Antibody Fv variants against an Endozoicomonas site-specific integrase

The Fv covered a largely helical surface on a site-specific integrase from an unclassified Endozoicomonas. The patch took in the N-terminus, a helix bearing basic and aromatic side chains, and the loop after it. Every structure and outcome described here was predicted by computation, and none was measured.

Target sequence, possibly a single domain: MPSPFMTEVRNTLRVRRYSYKTEQSYCYWIKYFIRYQNMKHPKNLGPDHVRQFLTYLAVQRRVATSTQNQALNALNFLYKQVLGRTLGDVSNLVRAKKPTRIPVVFERHEINAIFTVISRY

Starting Fv: VH: QVQLVESGGGVVQPGRSLRLSCAASGFTISKSTMHWIRQSPGKGLEWVAIIYSDMDFKYYADSVKGRFTISRDNSKNTLYLQMNSLRAEDTAVYYCAKDLDDDAVFPEGMDVWGQGTTVTVSS VL: DIQMTQSPSTLSTSVGDRVTITCRASQSIDNMLAWYQQKPGKAPKLLIYKASTLQSGVPSRFSGSGSGTEFTLTISSLQPDDFATYYCQQSYNGLTFGQGTKLEIK

The two are predicted to dock like this:
């Protein structure tokens, strides 16, 4: 059975006439953020939790700046348009850097997880 | 037709390890959020661990964090719980369970349970 | 942690009775509550999720209500098959089960 929460997110995106590509991207980042929060509903989270997540993407996952900005845009949408409140101040964010090279030592399952995520967008 | 079958329980001494298995049929484990739940006469039902579908997020109850590891093998459609440094208070019936939502972002309820496997930790 | 407290702990009752079991959360959990039935030697069985949504295959004599901190499971006319232990479970922040309510024959 599809997630009722994610169904609400998708319906909100469609009512507001977001493109299919934006819908896929925002749904991906919203799911990732909620799962990162260890079973906490996003209505109980705020700018500190978003800052922590975006910092994690930059520092530990080494995502590009454009990718980090996609995540921030998805989360601004989540809070403003789905949850009915603004996200607040997320300043002092550690910005993503472009990696100088990709480590060759990723485990097979990590590589498969990365490709699964990328291929959905 | 949807079924979960646990195995690997037994009697072990404190400090030893066990690995529990949970074989799934009738659905694809990699597309589901999965849990381990345990039940003991003194403590009732206690959530132990979660693994989310399609992203490799794993979380644990504080009582088992650092000792237990949840994992899955998608080619065998099987969930695992590696239990290290077992203690007497880990004595319980262990269930694997499927979360209700196919595309779960946070837990809602567990609609498929195995019949459980018993772990007894005693000297 | 969100604590879930059920009342009563044990309820003695007769076939045909209307049964009410309550579950209280230590803080608001909106409607993120599930009810389970468990018989001896068996796994729990999901009855209700989202406080009031009946799981497929569950008899209509079962109903759930409540939001926030107080929740109720109701069995409108108790059947012999309904003697079991009932658990509530919140999923608002982590996963926490109530201690159970045992429903016994009077």
């Amino acid at each position: 059975m599809p997630s009722p929460f994610m169904t609400e997110v998708r319906n909100t995106l469609r009512v507001r006439r977001y493109s299919y590509k934006t819908e896929q991207s925002y749904c991906y980042w919203i799911k990732y953020f909620i799962r990162y929060q260890n079973m906490k509903h996003p209505k109980n989270l705020g700018p500190d939790h978003v800052r922590q997540f975006l910092t994690y993407l930059a520092v530990q996952r080494r995502v590009a700046t454009s990718t980090q900005n996609q995540a921030l845009n998805a989360l601004n949408f989540l809070y403003k348009q789905v949850l009915g409140r603004t996200l607040g101040d997320v300043s002092n964010l550690v910005r993503a850097k472009k990696p100088t090279r990709i480590p060759v030592v990723f485990e097979r399952h990590e590589i498969n997880a990365i490709f699964t995520v990328i291929s959905r967008y | 037709q949807v079924q979960l079958v646990e195995s690997g329980g037994g009697v072990v001494q404190p400090g030893r390890s066990l690995r529990l298995s949970c074989a799934a049929s009738g659905f694809t484990i990699s597309k589901s959020t999965m849990h381990w739940i345990r039940q003991s006469p003194g403590k009732g039902l206690e959530w132990v661990a979660i693994i989310y579908s399609d992203m490799d997020f794993k979380y644990y109850a504080d009582s088992v964090k650092g000792r237990f590891t949840i994992s899955r093998d998608n080619s065998k459609n099987t969930l695992y719980l590696q239990m290290n440094s077992l203690r007497a208070e880990d004595t319980a019936v262990y269930y694997c369970a499927k979360d209700l939502d196919d595309d779960a972002v946070f837990p809602e309820g567990m609609d498929v349970w195995g019949q459980g496997t018993t772990v007894t930790v005693s000297s | 942690d969100i604590q879930m407290t059920q009342s009563p702990s044990t309820l003695s009752t007769s076939v045909g009775d209307r049964v009410t079991i309550t579950c209280r959360a230590s803080q608001s959990i909106d409607n993120m509550l599930a009810w389970y039935q468990q018989k001896p030697g068996k796994a729990p069985k999901l009855l209700i999720y989202k406080a009031s949504t009946l799981q497929s295959g569950v008899p209509s004599r079962f109903s759930g209500s409540g939001s926030g901190t107080e929740f109720t499971l109701t069995i409108s006319s108790l059947q012999p098959d309904d003697f079991a232990t009932y658990y509530c479970q919140q999923s608002y922040n982590g996963l926490t089960f109530g201690q159970g309510t045992k429903l016994e024959i009077k």

Numbering is sequential along each chain. Binder residues are marked VH or VL, and unmarked residues belong to the target. At the start, CDR-H2 and CDR-H3 converged on Lys31 and Arg35, while VL lay along the loop from Met39 to Asn44. Each variant was compared with its parent, the best design up to that point.

1. Changing VH aspartates 101 and 103 to asparagine was predicted to be strongly deleterious. In the parent, VH Asp101 rested against Ser3, and VH Asp103 formed salt bridges with Arg10 and Lys31. The variant could not be placed reliably on the target. Losing negative charge beside this basic patch was a plausible cause, although the changes were not separated.

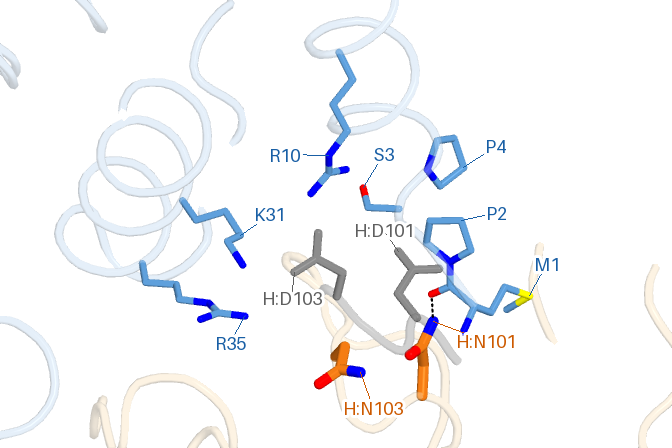
VH aspartates 101 and 103 to asparagine near Ser3, Arg10 and Lys31, with old side chains gray, new ones orange and target residues blue. Throughout, dashed lines are the polar contacts of just the one model drawn; the text follows the consensus of the predictions, so the two can differ.

2. VH isoleucine 50 to tryptophan, with VH aspartate 102 to phenylalanine, scored far below the parent. VH Ile50 had touched Met39, and VH Asp102 had hydrogen-bonded to the Met1 backbone. No dependable model of the complex emerged, so crowding by either aromatic ring remained a conjecture.

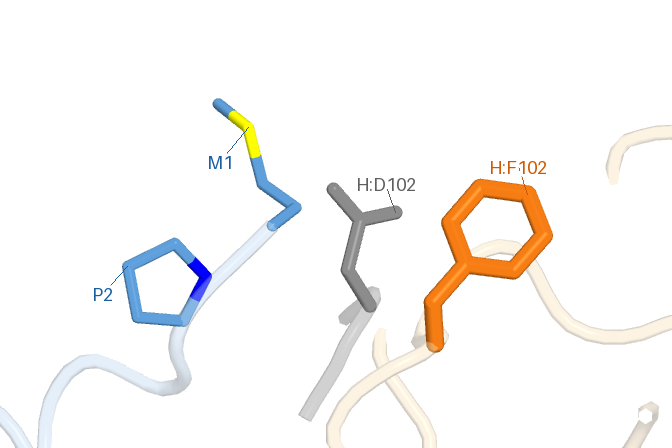
VH aspartate 102 to phenylalanine, beside Met1 and Pro2.

3. VH aspartate 103 to glutamate, with VL serine 91 to asparagine, was predicted to improve binding and became the parent. VH Glu103 kept both salt bridges, added contacts with Ser3 and Met6, and replaced VH Ala104 in bonding to Arg35 through its backbone. VL position 91 made no consistent contact in either form, although neighbouring VL Tyr92 gained a backbone hydrogen bond to Asn44. The longer acid may have fitted the basic patch better, but either change could have contributed.

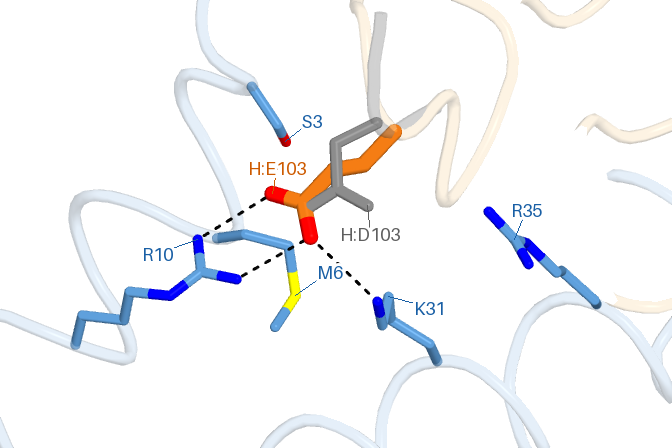
VH aspartate 103 to glutamate, among Ser3, Met6, Arg10, Lys31 and Arg35.

4. VH tyrosine 52 to serine, with VL leucine 95 to isoleucine, came out behind in the prediction. The tyrosine had lain against Arg35, whereas serine only grazed Arg35 and Met39. VL position 95 and VH Trp47 both lost contact with Met39. Thinner packing at either site could have accounted for the decline.

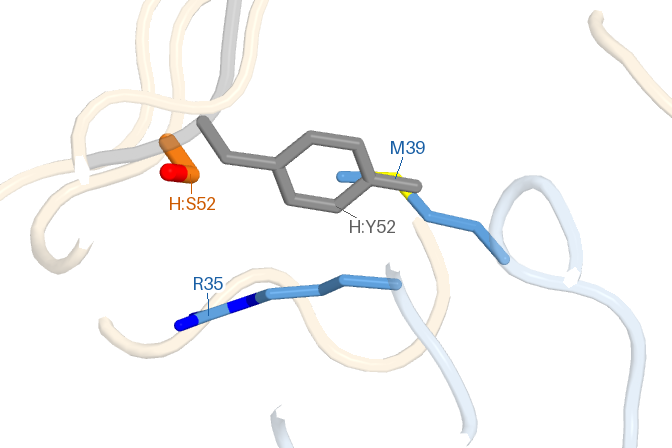
VH tyrosine 52 to serine, near Arg35 and Met39.

5. The combination of VH aspartate 101 to glutamine and VH proline 107 to isoleucine scored above the parent and was carried forward. VH Gln101 gave up a hydrogen bond to Ser3 but lay against both Ser3 and Pro4. VH Ile107 touched Met39, as proline had, and the backbone bond to Arg35 returned to VH Ala104. A charge at VH position 101 thus seemed dispensable, though neither change could be credited alone.

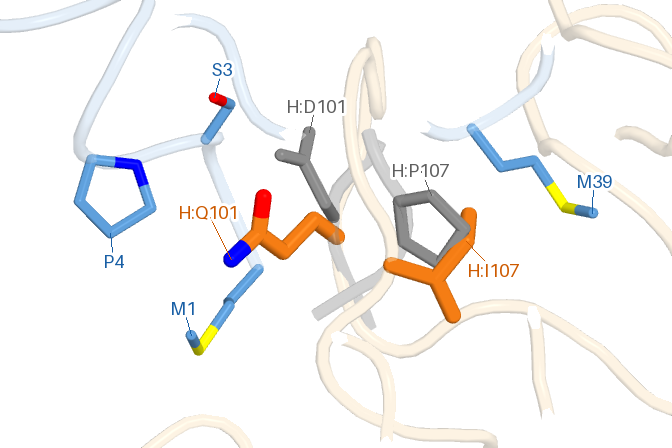
VH aspartate 101 to glutamine and VH proline 107 to isoleucine, with Ser3, Pro4 and Met39.

6. VH phenylalanine 57 to asparagine, with VH aspartate 102 to glycine, was predicted to impair binding severely. The phenyl ring had packed against Tyr32, Arg35 and Tyr36, while asparagine offered only a hydrogen bond to Arg35. Glycine kept a backbone bond to Met1 but lost the packing there and the bond to Ser3. Either loss could have mattered.

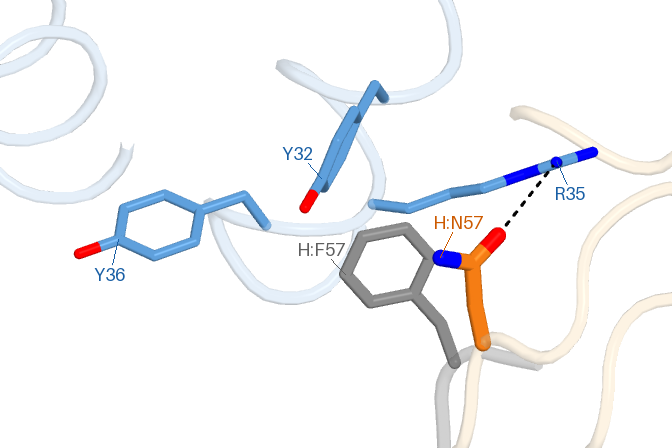
VH phenylalanine 57 to asparagine, facing Tyr32, Arg35 and Tyr36.

7. The single change of VH tyrosine 52 to phenylalanine scored below the parent. The ring still met Arg35 and also reached Met39, but VH Ser53 lost its hydrogen bond to Arg35, VH Phe57 left Tyr36, and VH Trp47 left Met39. The hydroxyl may have helped to seat CDR-H2, despite showing no hydrogen bond to the target itself.

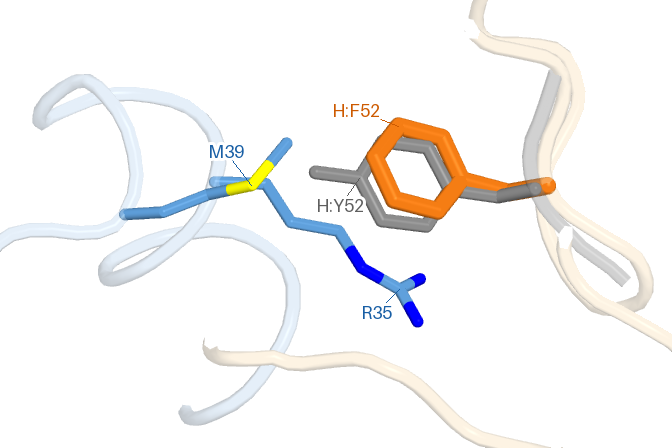
VH tyrosine 52 to phenylalanine near Arg35 and Met39, with the parent superimposed on the new pose.

8. VH tyrosine 59 to histidine was predicted to be deleterious. Tyrosine had hydrogen-bonded to the backbone of Arg35 and Tyr36 and leaned on Arg35 and Asn38. Histidine replaced these contacts with a hydrogen bond to Asn38, and the bond from VH Ser53 to Arg35 disappeared. Whether those losses caused the decline was unclear.

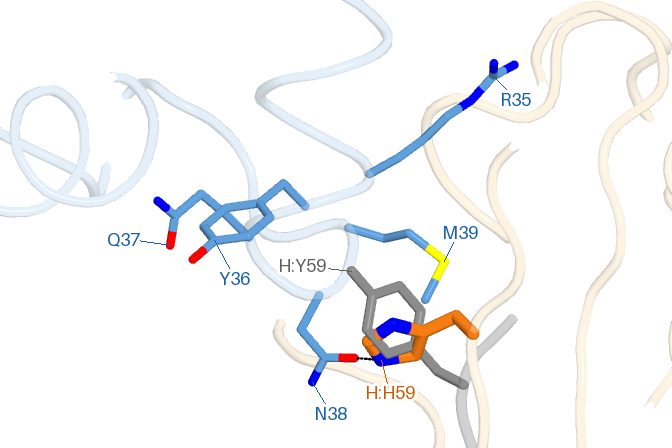
VH tyrosine 59 to histidine, alongside Arg35 through Met39.

9. With VH serine 53 to tyrosine, the variant came out far behind in the prediction. A hydrogen bond to Arg35 was traded for one to Lys31, while VH Leu100 and VH Gln101 lost contact with Met1 and Ser3, respectively. The bulky ring may have shifted the Fv enough to loosen CDR-H3 from the N-terminus.

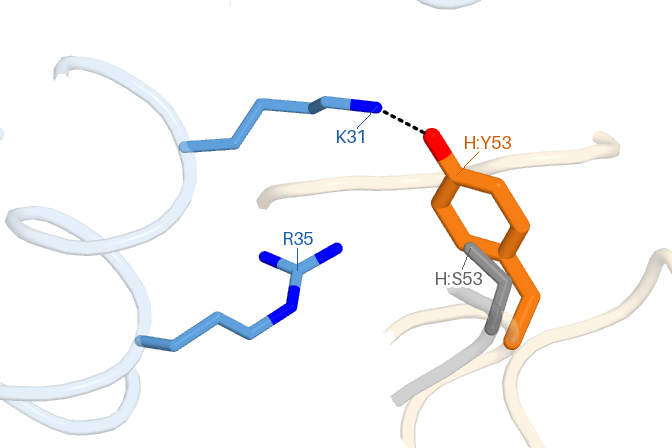
VH serine 53 to tyrosine, with Lys31 and Arg35.

10. VH tyrosine 59 to valine was predicted to be neutral, and the parent was retained. Valine made none of the tyrosine's hydrogen bonds but packed against Asn38 and Met39. Meanwhile VH Val105 gained contact with Met6, and VH Phe106 with Ile34 and Met39. Added nonpolar packing may have offset the lost bonds.

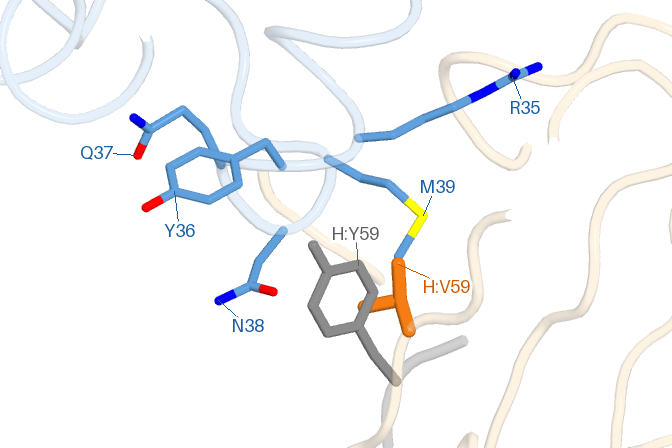
VH tyrosine 59 to valine, alongside Arg35 through Met39.

11. VH aspartate 102 to glycine, now with VH glutamate 108 to aspartate, scored far below the parent. The prediction settled on no reliable arrangement. In the parent, VH Asp102 had paired its backbone with Met1 and Ser3, while VH Glu108 had no persistent target contact. Glycine may have made the loop too flexible, though the shorter acid could also have disturbed its shape.

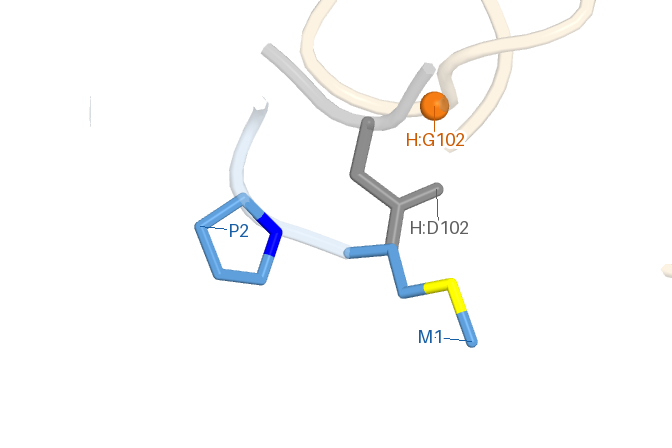
VH aspartate 102 to glycine, beside Met1 and Pro2.

12. VH valine 105 to glutamine was predicted to be highly deleterious. Valine had nestled against Phe5, Lys31 and Ile34. Glutamine hydrogen-bonded to Ser3 and touched Met6 and Lys31, but no longer met Phe5 or Ile34. A long polar side chain apparently suited this mostly hydrophobic spot poorly.

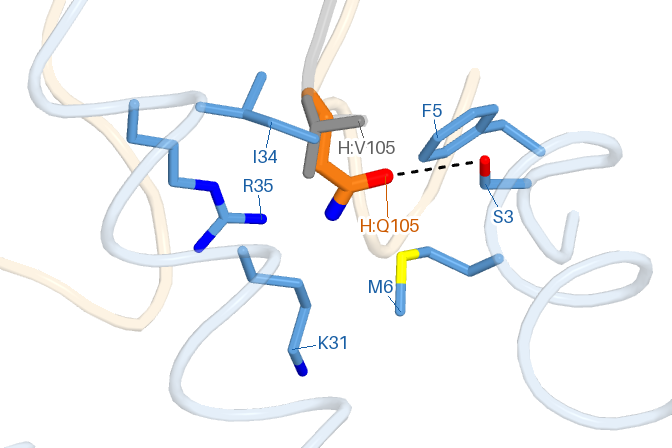
VH valine 105 to glutamine, among Ser3, Phe5, Met6, Lys31 and Ile34.

13. Changing VH valine 105 to alanine also left the variant far behind in the prediction. Alanine touched Met6 and Ile34 but reached neither Phe5 nor Lys31. Taken with the glutamine result, this suggested that the site called for both nonpolar character and enough bulk to fill it.

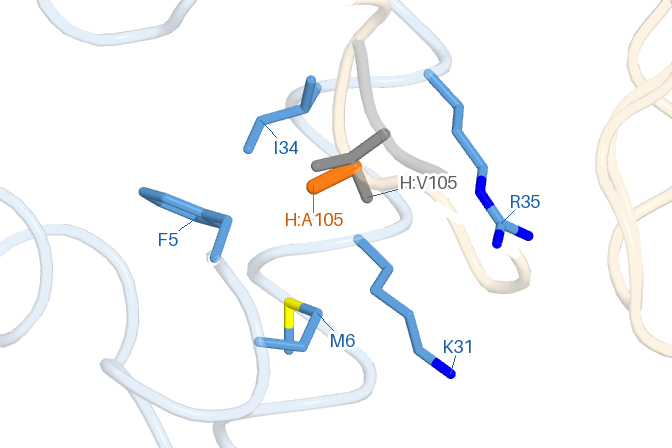
VH valine 105 to alanine, among Phe5, Met6, Lys31 and Ile34.

14. VH tyrosine 59 to proline was predicted to be beneficial and was kept. Proline made no lasting contact with the target. Elsewhere, VH Glu103 gained a hydrogen bond to the Ser3 backbone, VH Val105 met Met6 and VH Phe106 met Ile34, while VH Trp47, VH Ser53 and VH Leu100 lost interactions. Several of these shifts had also accompanied valine at this position, so the contacts did not clearly explain the gain. An effect on backbone shape was possible.

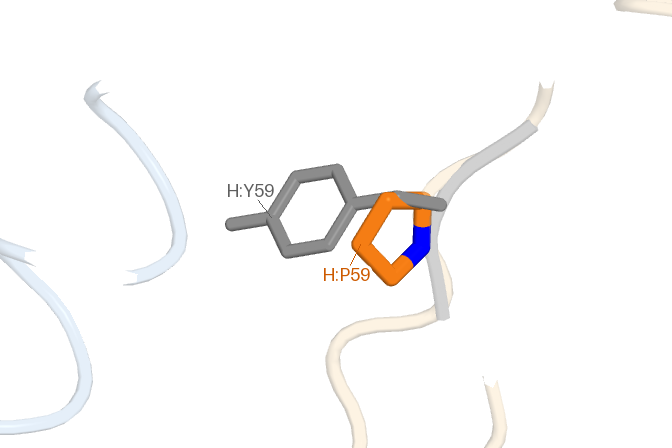
VH tyrosine 59 to proline, with the parent superimposed on the new pose and no target residue near enough to draw.

Variant 14 was the best design and scored far above the start in the prediction. It carried VH Pro59, VH Gln101, VH Glu103, VH Ile107 and VL Asn91, and its interface was modelled with confidence.

Final Fv: VH: QVQLVESGGGVVQPGRSLRLSCAASGFTISKSTMHWIRQSPGKGLEWVAIIYSDMDFKPYADSVKGRFTISRDNSKNTLYLQMNSLRAEDTAVYYCAKDLQDEAVFIEGMDVWGQGTTVTVSS VL: DIQMTQSPSTLSTSVGDRVTITCRASQSIDNMLAWYQQKPGKAPKLLIYKASTLQSGVPSRFSGSGSGTEFTLTISSLQPDDFATYYCQQNYNGLTFGQGTKLEIK

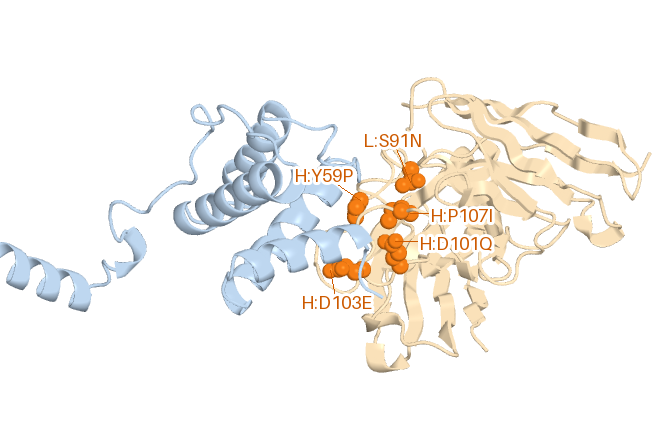
The final complex, with the target pale blue, the Fv pale orange and side chains that differ from the start as orange spheres.

Against this target, the predictions favored acids facing the basic residues: glutamate at VH 103 for Arg10 and Lys31, alongside the unvaried VH Asp54 for Lys31 and Arg35. Beside them they favored close packing, with valine at VH 105 against Met6, Lys31 and Ile34, tyrosine at VH 52 on Arg35, and probably phenylalanine at VH 57 across Tyr32 and Tyr36. Hydrophobic VH Ile50, VH Phe106 and VH Ile107 surrounded Met39. VL Asp30 and VL residues 92 to 94, never varied, held the loop from Asn38 to Asn44. Serine was preferred at VH 53 and proline at VH 59, where direct contact appeared unnecessary.

The predictions disfavored a smaller or polar residue at VH 105, a bulky ring at VH 53, histidine at VH 59 and removal of the VH Tyr52 hydroxyl. On the less certain evidence of paired changes, they also argued against neutralizing VH 103, enlarging VH Ile50 or replacing VH Asp102 at the target's N-terminus.